# A minibinder against a Bacillales cell division protein

Target, a cell division protein from Bacillales: MTVVKIAIWIDVPIEFCFDIARNISLHPQSVPHTKEKAVAGVTEGLIHEGETVTWEAIHLGIRQTLTARIISMNPPYEFVDRMEEGAFQSLIHVHLFEEQNGGTLMTDILQFESPFGPVGKVFNRLFLKKYMRDFLARRSENLKQIAEDEYMSGDNPDT

Starting binder, 71 residues: MLTEKEKKEVEKFIKEGFGVDLDVDGSDEEMEKFGERIKERVKDKTPEDFKNESPAIRAFFRFAKALVENE

Modelled complex:
């Protein structure tokens, strides 16, 4: 089991931050280099507990799909998604939100295991942990910018 | 967890394929440094350079090379 944790402070209220983080329409903007797009399940707007989204993206030079389900949601403090179909043996992503200094501390905890036994475990430690940490950090920074820009412009996520 | 036999097999695999003296019991920081060394060893290589290697080494090269190209 490999664990990656990223925390970032975002200068918007917690309810706004929470809805930005679960807005499927905004997710591709946070990771533009992967050419990610939602292709099944909830493809736009706010995702809710029990719903799924299937992402198509380019990772490691390969077009891949990943289906995630929201397995729990406690607005505006927490939601958890779990991979149902994709390249990992397991993948769980915990999203935490805490009010801090008039803004929101957003914490992302990603837990994953790849297949392929001993070589896969070592591959995770050599490469995938850093890759996923860097990916999540870039996504978090881009999401921060999106949230702060939309809040300052008066744009609010629907539903 | 990896057995001692599995650890030695992985270390041998990496040494033979990529010339890196991997220590699988290294810290997460040390393992990331080993990963960077492997990426450096493959950045100027092509699949043709590995055509006579085992299928396992060629697959590992392909994934490591893809990491270099996506950074």
């Amino acid at each position: 089991m490999t664990v990656v944790k990223i925390a970032i402070w975002i200068d918007v209220p917690i309810e706004f931050c929470f809805d930005i983080a679960r807005n499927i329409s905004l997710h591709p903007q946070s990771v533009p280099h992967t050419k990610e797009k939602a292709v099944a399940g909830v493809t736009e707007g706010l995702i809710h507990e029990g719903e799924t989204v299937t992402w198509e993206a380019i990772h490691l030079g390969i077009r891949q799909t990943l289906t995630a389900r929201i397995i729990s949601m406690n607005p505006p403090y927490e939601f958890v998604d779990r991979m149902e179909e994709g390249a990992f043996q397991s993948l769980i992503h915990v999203h935490l939100f805490e009010e801090q200094n008039g803004g929101t501390l957003m914490t992302d905890i990603l837990q994953f295991e790849s297949p392929f036994g001993p070589v896969g475990k070592v591959f995770n430690r050599l490469f995938l942990k850093k890759y996923m940490r860097d990916f999540l950090a870039r996504r978090s920074e881009n999401l921060k910018q999106i949230a702060e820009d939309e809040y300052m412009s008066g744009d609010n996520p629907d539903t | 967890m990896l057995t001692e036999k599995e650890k030695k097999e992985v270390e041998k695999f990496i040494k033979e394929g990529f010339g890196v003296d991997l220590d699988v019991d290294g810290s997460d920081e040390e393992m990331e440094k080993f990963g960077e060394r492997i990426k450096e060893r493959v950045k100027d290589k092509t699949p043709e350079d590995f055509k006579n290697e085992s299928p396992a080494i060629r697959a590992f090269f392909r994934f490591a090379k893809a990491l270099v190209e996506n950074e």

The site centred on a helical stretch of the target, where Pro118, Val119, Val122, Phe123, Leu126, Phe127 and Tyr131 formed a largely nonpolar surface. Beside it lay the target's loop residues Leu60 and Phe116 and its basic residues Arg125, Lys129, Lys130 and Arg133. The binder met this site with three helices and with a loop whose backbone, at Val24 and Gly26, hydrogen-bonded to target Arg125.

All structures and outcomes here were computed, and none has been tested in the laboratory. Each step altered the incumbent, the best design so far, and was compared with it.

## Step 1: Phe34Val

Phe34Val, in the binder's second helix, left the score about level and was not kept. Phenylalanine had only grazed target Leu126. Valine settled against it, but binder Ile38 lost its own contact with that leucine, so gain and loss may have cancelled.

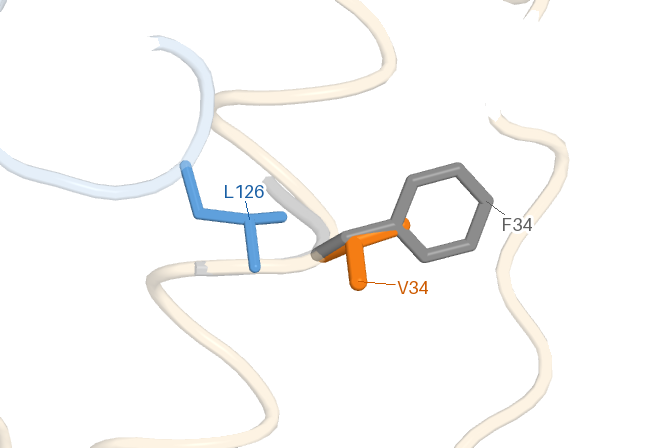
Phe34Val beside target Leu126, with the old side chain in gray, the new one in orange and the target in blue. The close-ups each come from a single predicted structure, whose polar contacts are dashed; some don't hold up in repeat predictions, and the text doesn't count them.

## Step 2: Glu6Gln

With Glu6Gln, in the first helix, the modelled interface neither improved nor deteriorated, and the starting design stayed. Both side chains lay against target Pro118. They are similar in size and shape, which suggests that this contact did not depend on the negative charge.

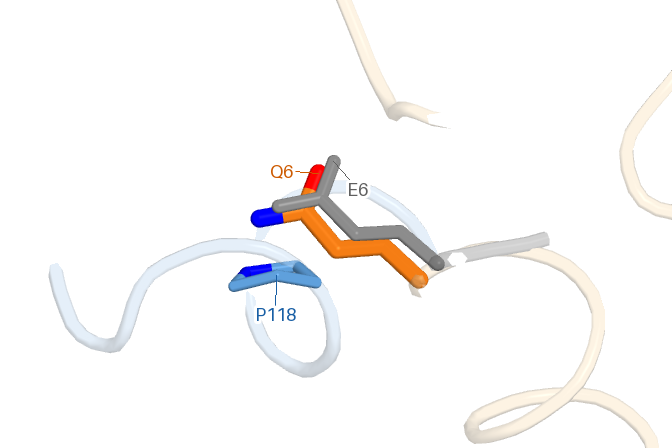
Glu6Gln beside target Pro118.

## Step 3: Asp28Glu/Pro47Ala/Ile57Gly/Leu67Phe

Asp28Glu/Pro47Ala/Ile57Gly/Leu67Phe was superior by the score and became the incumbent. In the binder's third helix, Leu67 had touched target Leu60, Phe127 and Tyr131. Phenylalanine kept these partners and reached Phe123 too, its broad ring plausibly suiting so aromatic a patch. Binder Ala56 also gained contact with target Phe116 and Val119, and binder Leu2 with target Lys121.

In the second helix, Glu28 gave up the salt bridges that aspartate had made with target Arg125 and Lys129. Binder positions 47, in a loop, and 57, in the third helix, had no lasting target contact before or after. The gain could not be assigned to any one change from this step alone.

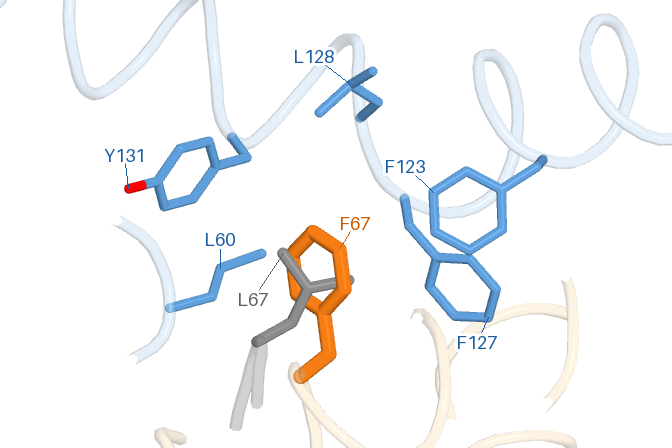
Leu67Phe among target Leu60, Phe123, Phe127, Leu128 and Tyr131.

## Step 4: Gly35Ser

Gly35Ser made no appreciable difference to the score and was dropped. Glycine, in the second helix, had only skimmed target Leu126 and Phe127. Serine rested against Leu126 and hydrogen-bonded to its backbone, while binder Phe63 picked up target Ile62. The cost of taking a hydroxyl out of water may have offset these additions.

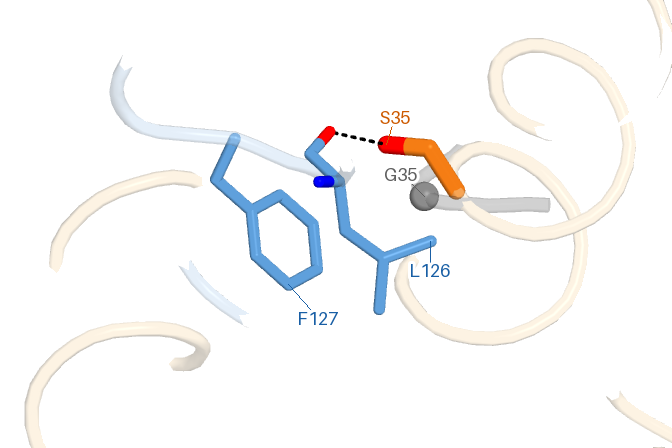
Gly35Ser beside target Leu126 and Phe127.

## Step 5: Glu6Gln/Leu22Val/Gly35Leu/Phe67Leu

The modelled interface deteriorated sharply with Glu6Gln/Leu22Val/Gly35Leu/Phe67Leu, and the incumbent stood. The variant could not be placed reliably on the target, so its contacts were unknown. Leucine at binder position 35 may have crowded target Leu126 and Phe127, while position 67 lost its ring and loop position 22 was shortened. Glu6Gln had been neutral alone, but the others could not be separated here.

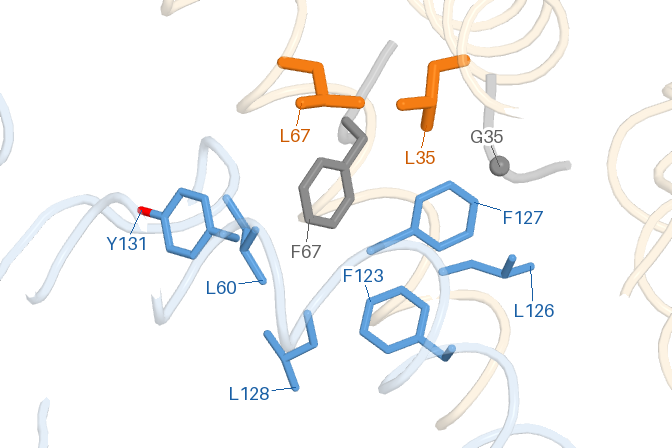
Phe67Leu and Gly35Leu with target Leu60, Phe123, Leu126, Phe127, Leu128 and Tyr131.

## Step 6: Leu22Met

Leu22Met scored about the same as the incumbent and was not adopted. From this binder loop position, leucine had scarcely reached target Val122 and Leu126, whereas the longer, more flexible methionine lay against both. The added nonpolar contact brought no evident benefit.

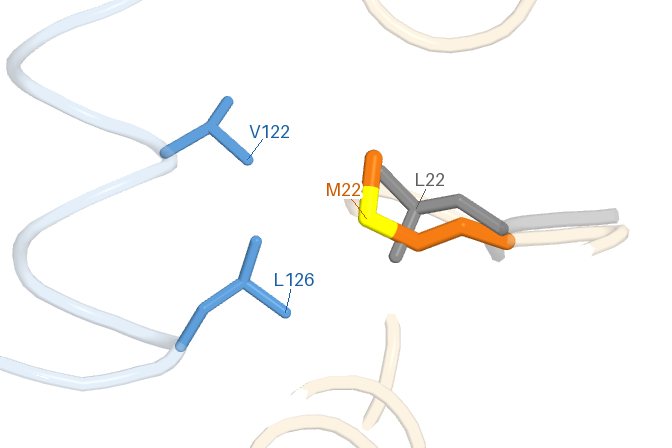
Leu22Met beside target Val122 and Leu126.

## Step 7: Glu28Trp/Met31Tyr/Phe60Met/Phe67Trp

Glu28Trp/Met31Tyr/Phe60Met/Phe67Trp was far inferior by the score and was discarded. No dependable binding geometry emerged. In the incumbent, Met31 had lain against target Arg125 and Leu126, and binder Phe60 had covered target Val119, Phe123, Leu126 and Phe127. Removing that central ring while adding bulky ones elsewhere probably spoiled the fit, though no single change could be blamed.

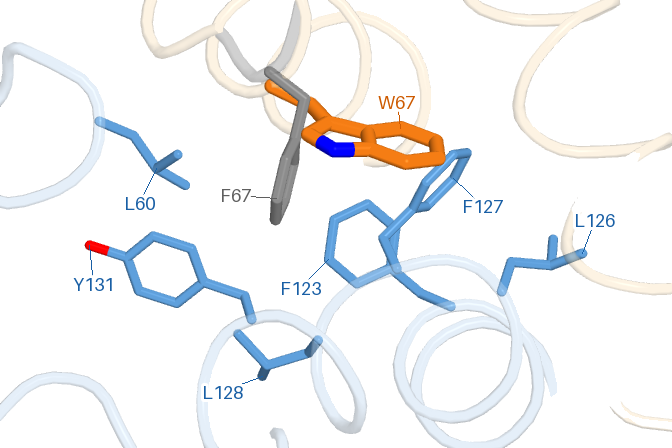
Phe67Trp, laid onto the earlier design's pose, with target Leu60, Phe123, Leu126, Phe127, Leu128 and Tyr131.

## Step 8: Val24Glu

Val24Glu alone made the modelled interface deteriorate severely, so valine stayed. This binder loop residue had hydrogen-bonded to target Arg125 through its backbone; the variant's position on the target was uncertain. Glutamate has the same backbone groups, so the likelier trouble was a charge placed near nonpolar target Val122, or an altered loop shape.

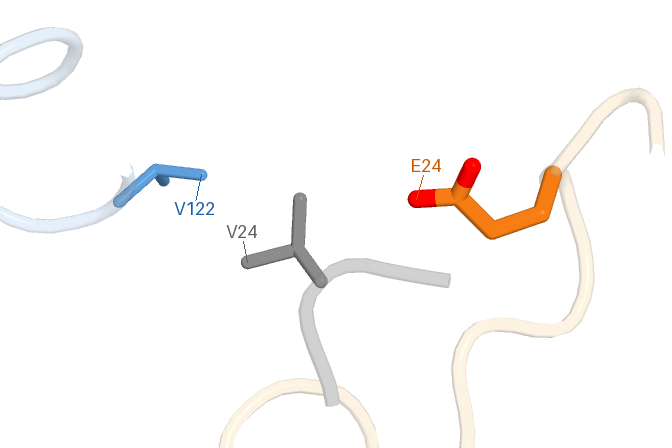
Val24Glu, superimposed on the earlier design's pose, near target Val122.

## Step 9: Phe63Gly

The modelled interface improved with Phe63Gly, which was carried forward. The ring in the binder's third helix had leaned on target Phe123, which glycine hardly touched. Less contact does not itself explain a gain. One possibility is that removing the ring eased crowding between binder Phe60 and Phe67, a helical turn to either side.

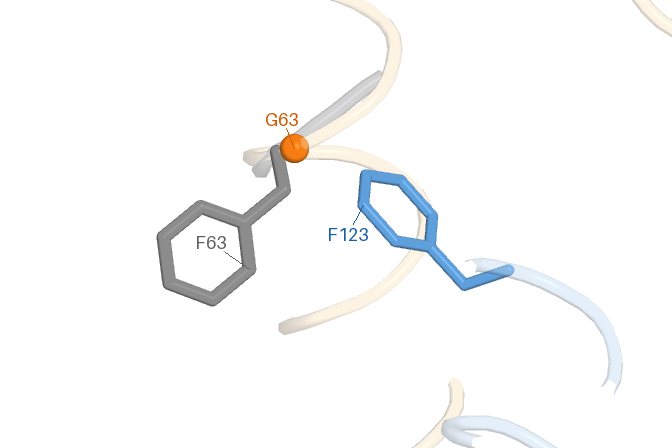
Phe63Gly beside target Phe123.

## Step 10: Phe34Val

Phe34Val, tried on the new incumbent, again left the score essentially unmoved and was set aside. As before, valine drew closer to target Leu126 while binder Ile38 let go of it. The repetition supported the idea that these binder positions merely traded a contact.

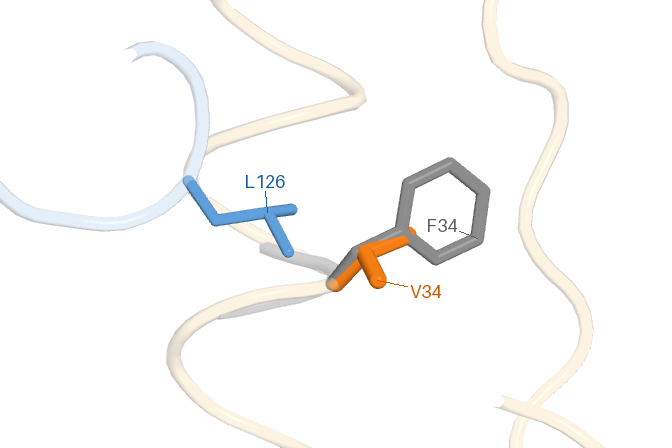
Phe34Val next to target Leu126.

## Step 11: Leu2Met/Val24Ile/Met31Leu/Asn70Gln

By the score, Leu2Met/Val24Ile/Met31Leu/Asn70Gln was inferior, and the incumbent remained. Near the binder's amino terminus, Met2 kept target Pro118 and Lys121 and added Val122. Binder Ile24 also met Val122, and Leu31 retained methionine's partners, although binder Ile38 lost target Leu126.

The polar contacts suffered more. Binder positions 24 and 26 lost their backbone hydrogen bonds to target Arg125. In the third helix, Gln70 still touched target Leu60 but lacked asparagine's hydrogen bonds to the backbone of target Leu60 and Gly61. Such bonds need precise geometry, and the extra packing apparently did not compensate for their loss.

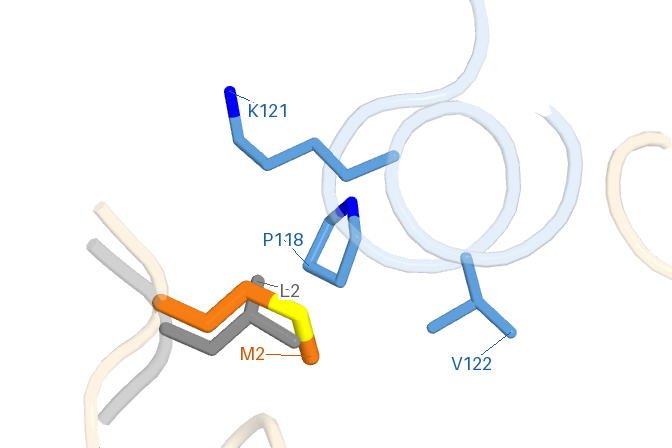
Leu2Met with target Pro118, Lys121 and Val122.

## Step 12: Val68Ala

Val68Ala proved superior by the score and entered the incumbent. Neither residue at this third-helix position was in sustained contact with the target, and binder Asn70 actually lost its hydrogen bond to target Gly61. The contacts did not explain the gain, although alanine's greater preference for helices may have contributed.

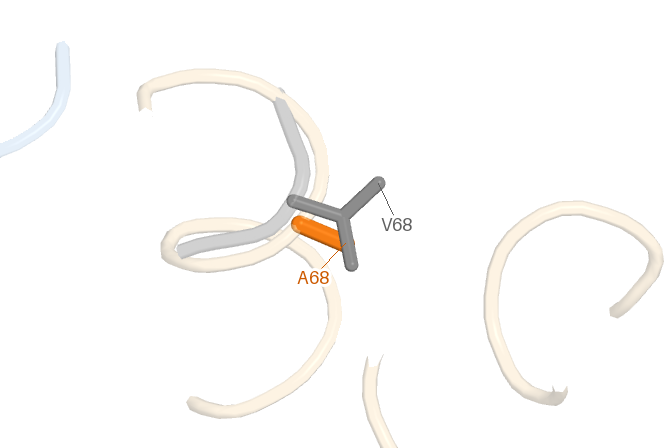
Val68Ala, with no target residue near enough to be drawn.

## Step 13: Gly26Gln/Met31Arg/Glu32Gln/Phe67Trp

Under Gly26Gln/Met31Arg/Glu32Gln/Phe67Trp the modelled interface deteriorated greatly, and none of the changes was kept. Without a trustworthy model of the complex, the causes could only be inferred. Replacing binder Gly26 may have strained the loop that held target Arg125. The changes at 31 and 32 made the second helix more positive beside the target's basic residues, and tryptophan may have been too large for position 67.

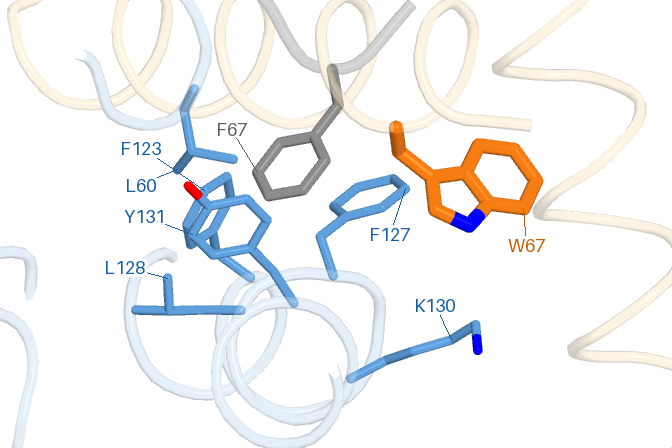
Phe67Trp among target Leu60, Phe123, Phe127, Leu128, Lys130 and Tyr131.

## Step 14: Glu32Ser/Ala59Pro/Phe60Leu/Phe67Leu

Glu32Ser/Ala59Pro/Phe60Leu/Phe67Leu was inferior by a wide margin in the score and was rejected. Leucine at binder position 60 kept target Val119 and Phe123 but lost Leu126 and Phe127, while leucine at 67 lost target Phe123 and Leu128. Binder Pro59 still touched target Phe116, though proline can distort a helix, and position 32 went from marginal contact to none that lasted.

Elsewhere, binder Asn70 left target Leu60 and binder Ala56 left target Val119. New contacts from binder Phe13, Val24 and Ala66 did not rescue the design. Thinner coverage of the target's aromatic patch was a plausible cause.

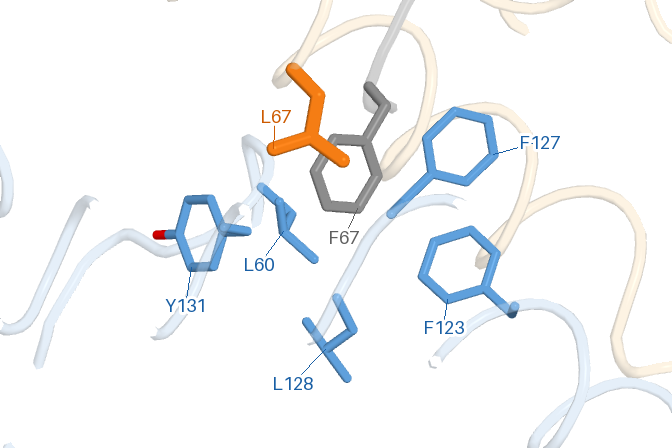
Phe67Leu with target Leu60, Phe123, Phe127, Leu128 and Tyr131.

## Step 15: Glu6Phe

Glu6Phe brought a steep deterioration in the modelled interface, and glutamate was retained. It had rested against target Pro118, whereas the variant had no reliable placement. Since glutamine had been tolerated at this binder position, the ring's bulk or nonpolar character was a likelier cause than the lost charge.

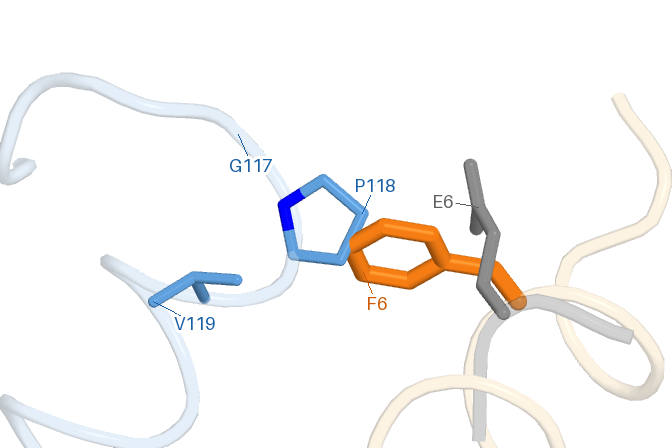
Glu6Phe, laid onto the earlier design's pose, beside target Gly117, Pro118 and Val119.

## Step 16: Phe67Leu

On its own, Phe67Leu was inferior by the score and did not displace the incumbent. Leucine still met target Leu60, Phe123, Phe127 and Tyr131 but no longer reached Leu128. This isolated the value of binder Phe67, whose ring presumably filled the patch more completely. The loss was smaller than in steps 5 and 14, suggesting that other changes had also done harm there.

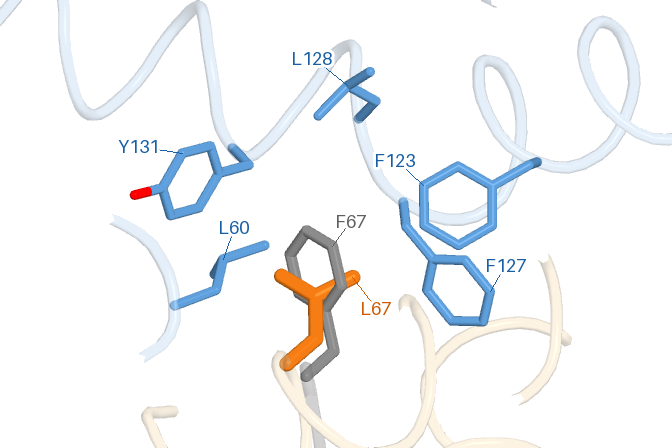
Phe67Leu among target Leu60, Phe123, Phe127, Leu128 and Tyr131.

## Step 17: Val10Ile

The score held roughly steady with Val10Ile, so valine remained. Both residues, in the first helix, sat against target Pro118, Val119 and Val122. This nonpolar spot seemed to accept an extra carbon without rewarding it.

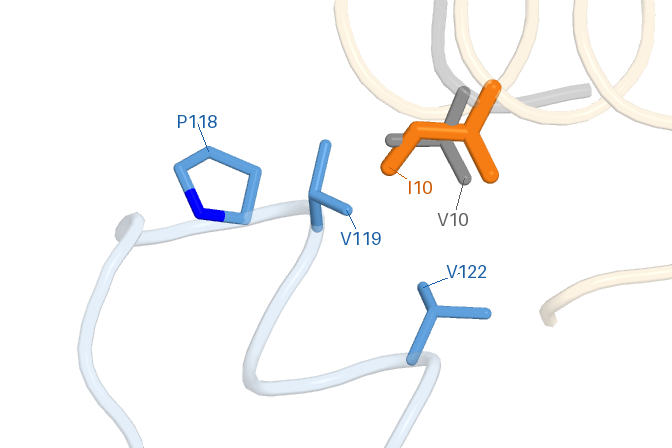
Val10Ile with target Pro118, Val119 and Val122.

## Step 18: Glu28Asp

Glu28Asp came out on a par with the incumbent and was not taken up. Binder Glu28 by now formed a salt bridge with target Lys129; aspartate paired with both Lys129 and Arg125. Exposed ion pairs compete with water, which may explain the lack of gain. The result also suggested that Asp28Glu had contributed little in step 3.

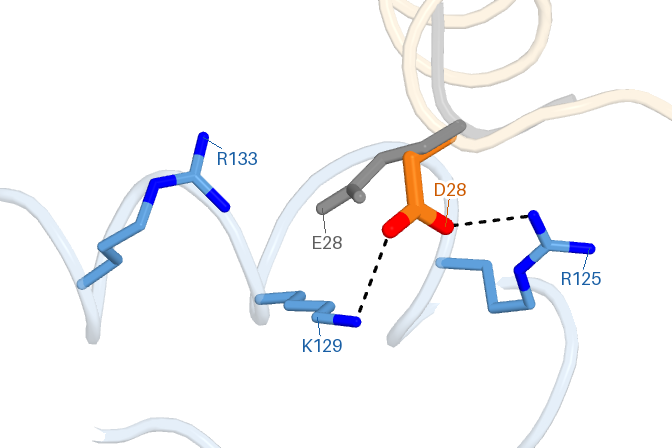
Glu28Asp with target Arg125, Lys129 and Arg133.

## The resulting design and the target's preferences

Best design overall: MLTEKEKKEVEKFIKEGFGVDLDVDGSEEEMEKFGERIKERVKDKTAEDFKNESPAGRAFFRGAKAFAENE

This design carried Asp28Glu/Pro47Ala/Ile57Gly/Phe63Gly/Leu67Phe/Val68Ala. It was far superior to the start by the score, and its interface was predicted with confidence.

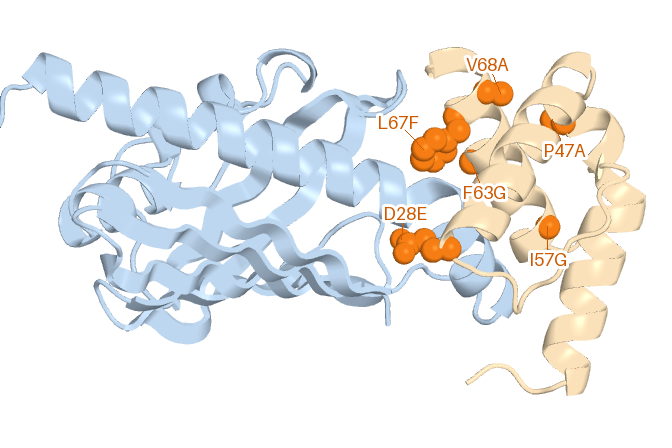
The final complex, with the target in pale blue, the binder in pale orange and side chains that differ from the start as orange spheres.

The predictions favored phenylalanine at binder positions 60 and 67, together covering target Leu60, Val119, Phe123, Leu126, Phe127, Leu128 and Tyr131. The evidence was direct for 67, whereas 60 was changed only alongside others. Nearby, they favored small residues, glycine at 63 and alanine at 68, and binder Ala56, Ala59 and Ala64 also lay against the target.

Around this centre, the favored binder had valine, or equally isoleucine, at 10, and glutamate or glutamine at 6, facing target Pro118. Binder Met31, Ile38 and Lys39 lined the stretch from target Arg125 to Phe127. Hydrogen bonds ran from the backbone of binder Val24 and Gly26 to target Arg125, and from binder Asn70 to the backbone of target Leu60. Either acidic residue served at 28.

The predictions disfavored glutamate at binder position 24, phenylalanine at 6 and leucine at 67. Tryptophan at 67, leucine at 35, arginine at 31 and proline at 59 were suspect, but appeared only in combinations. Extra contacts at 22, 28 or 35 did not by themselves improve predicted binding.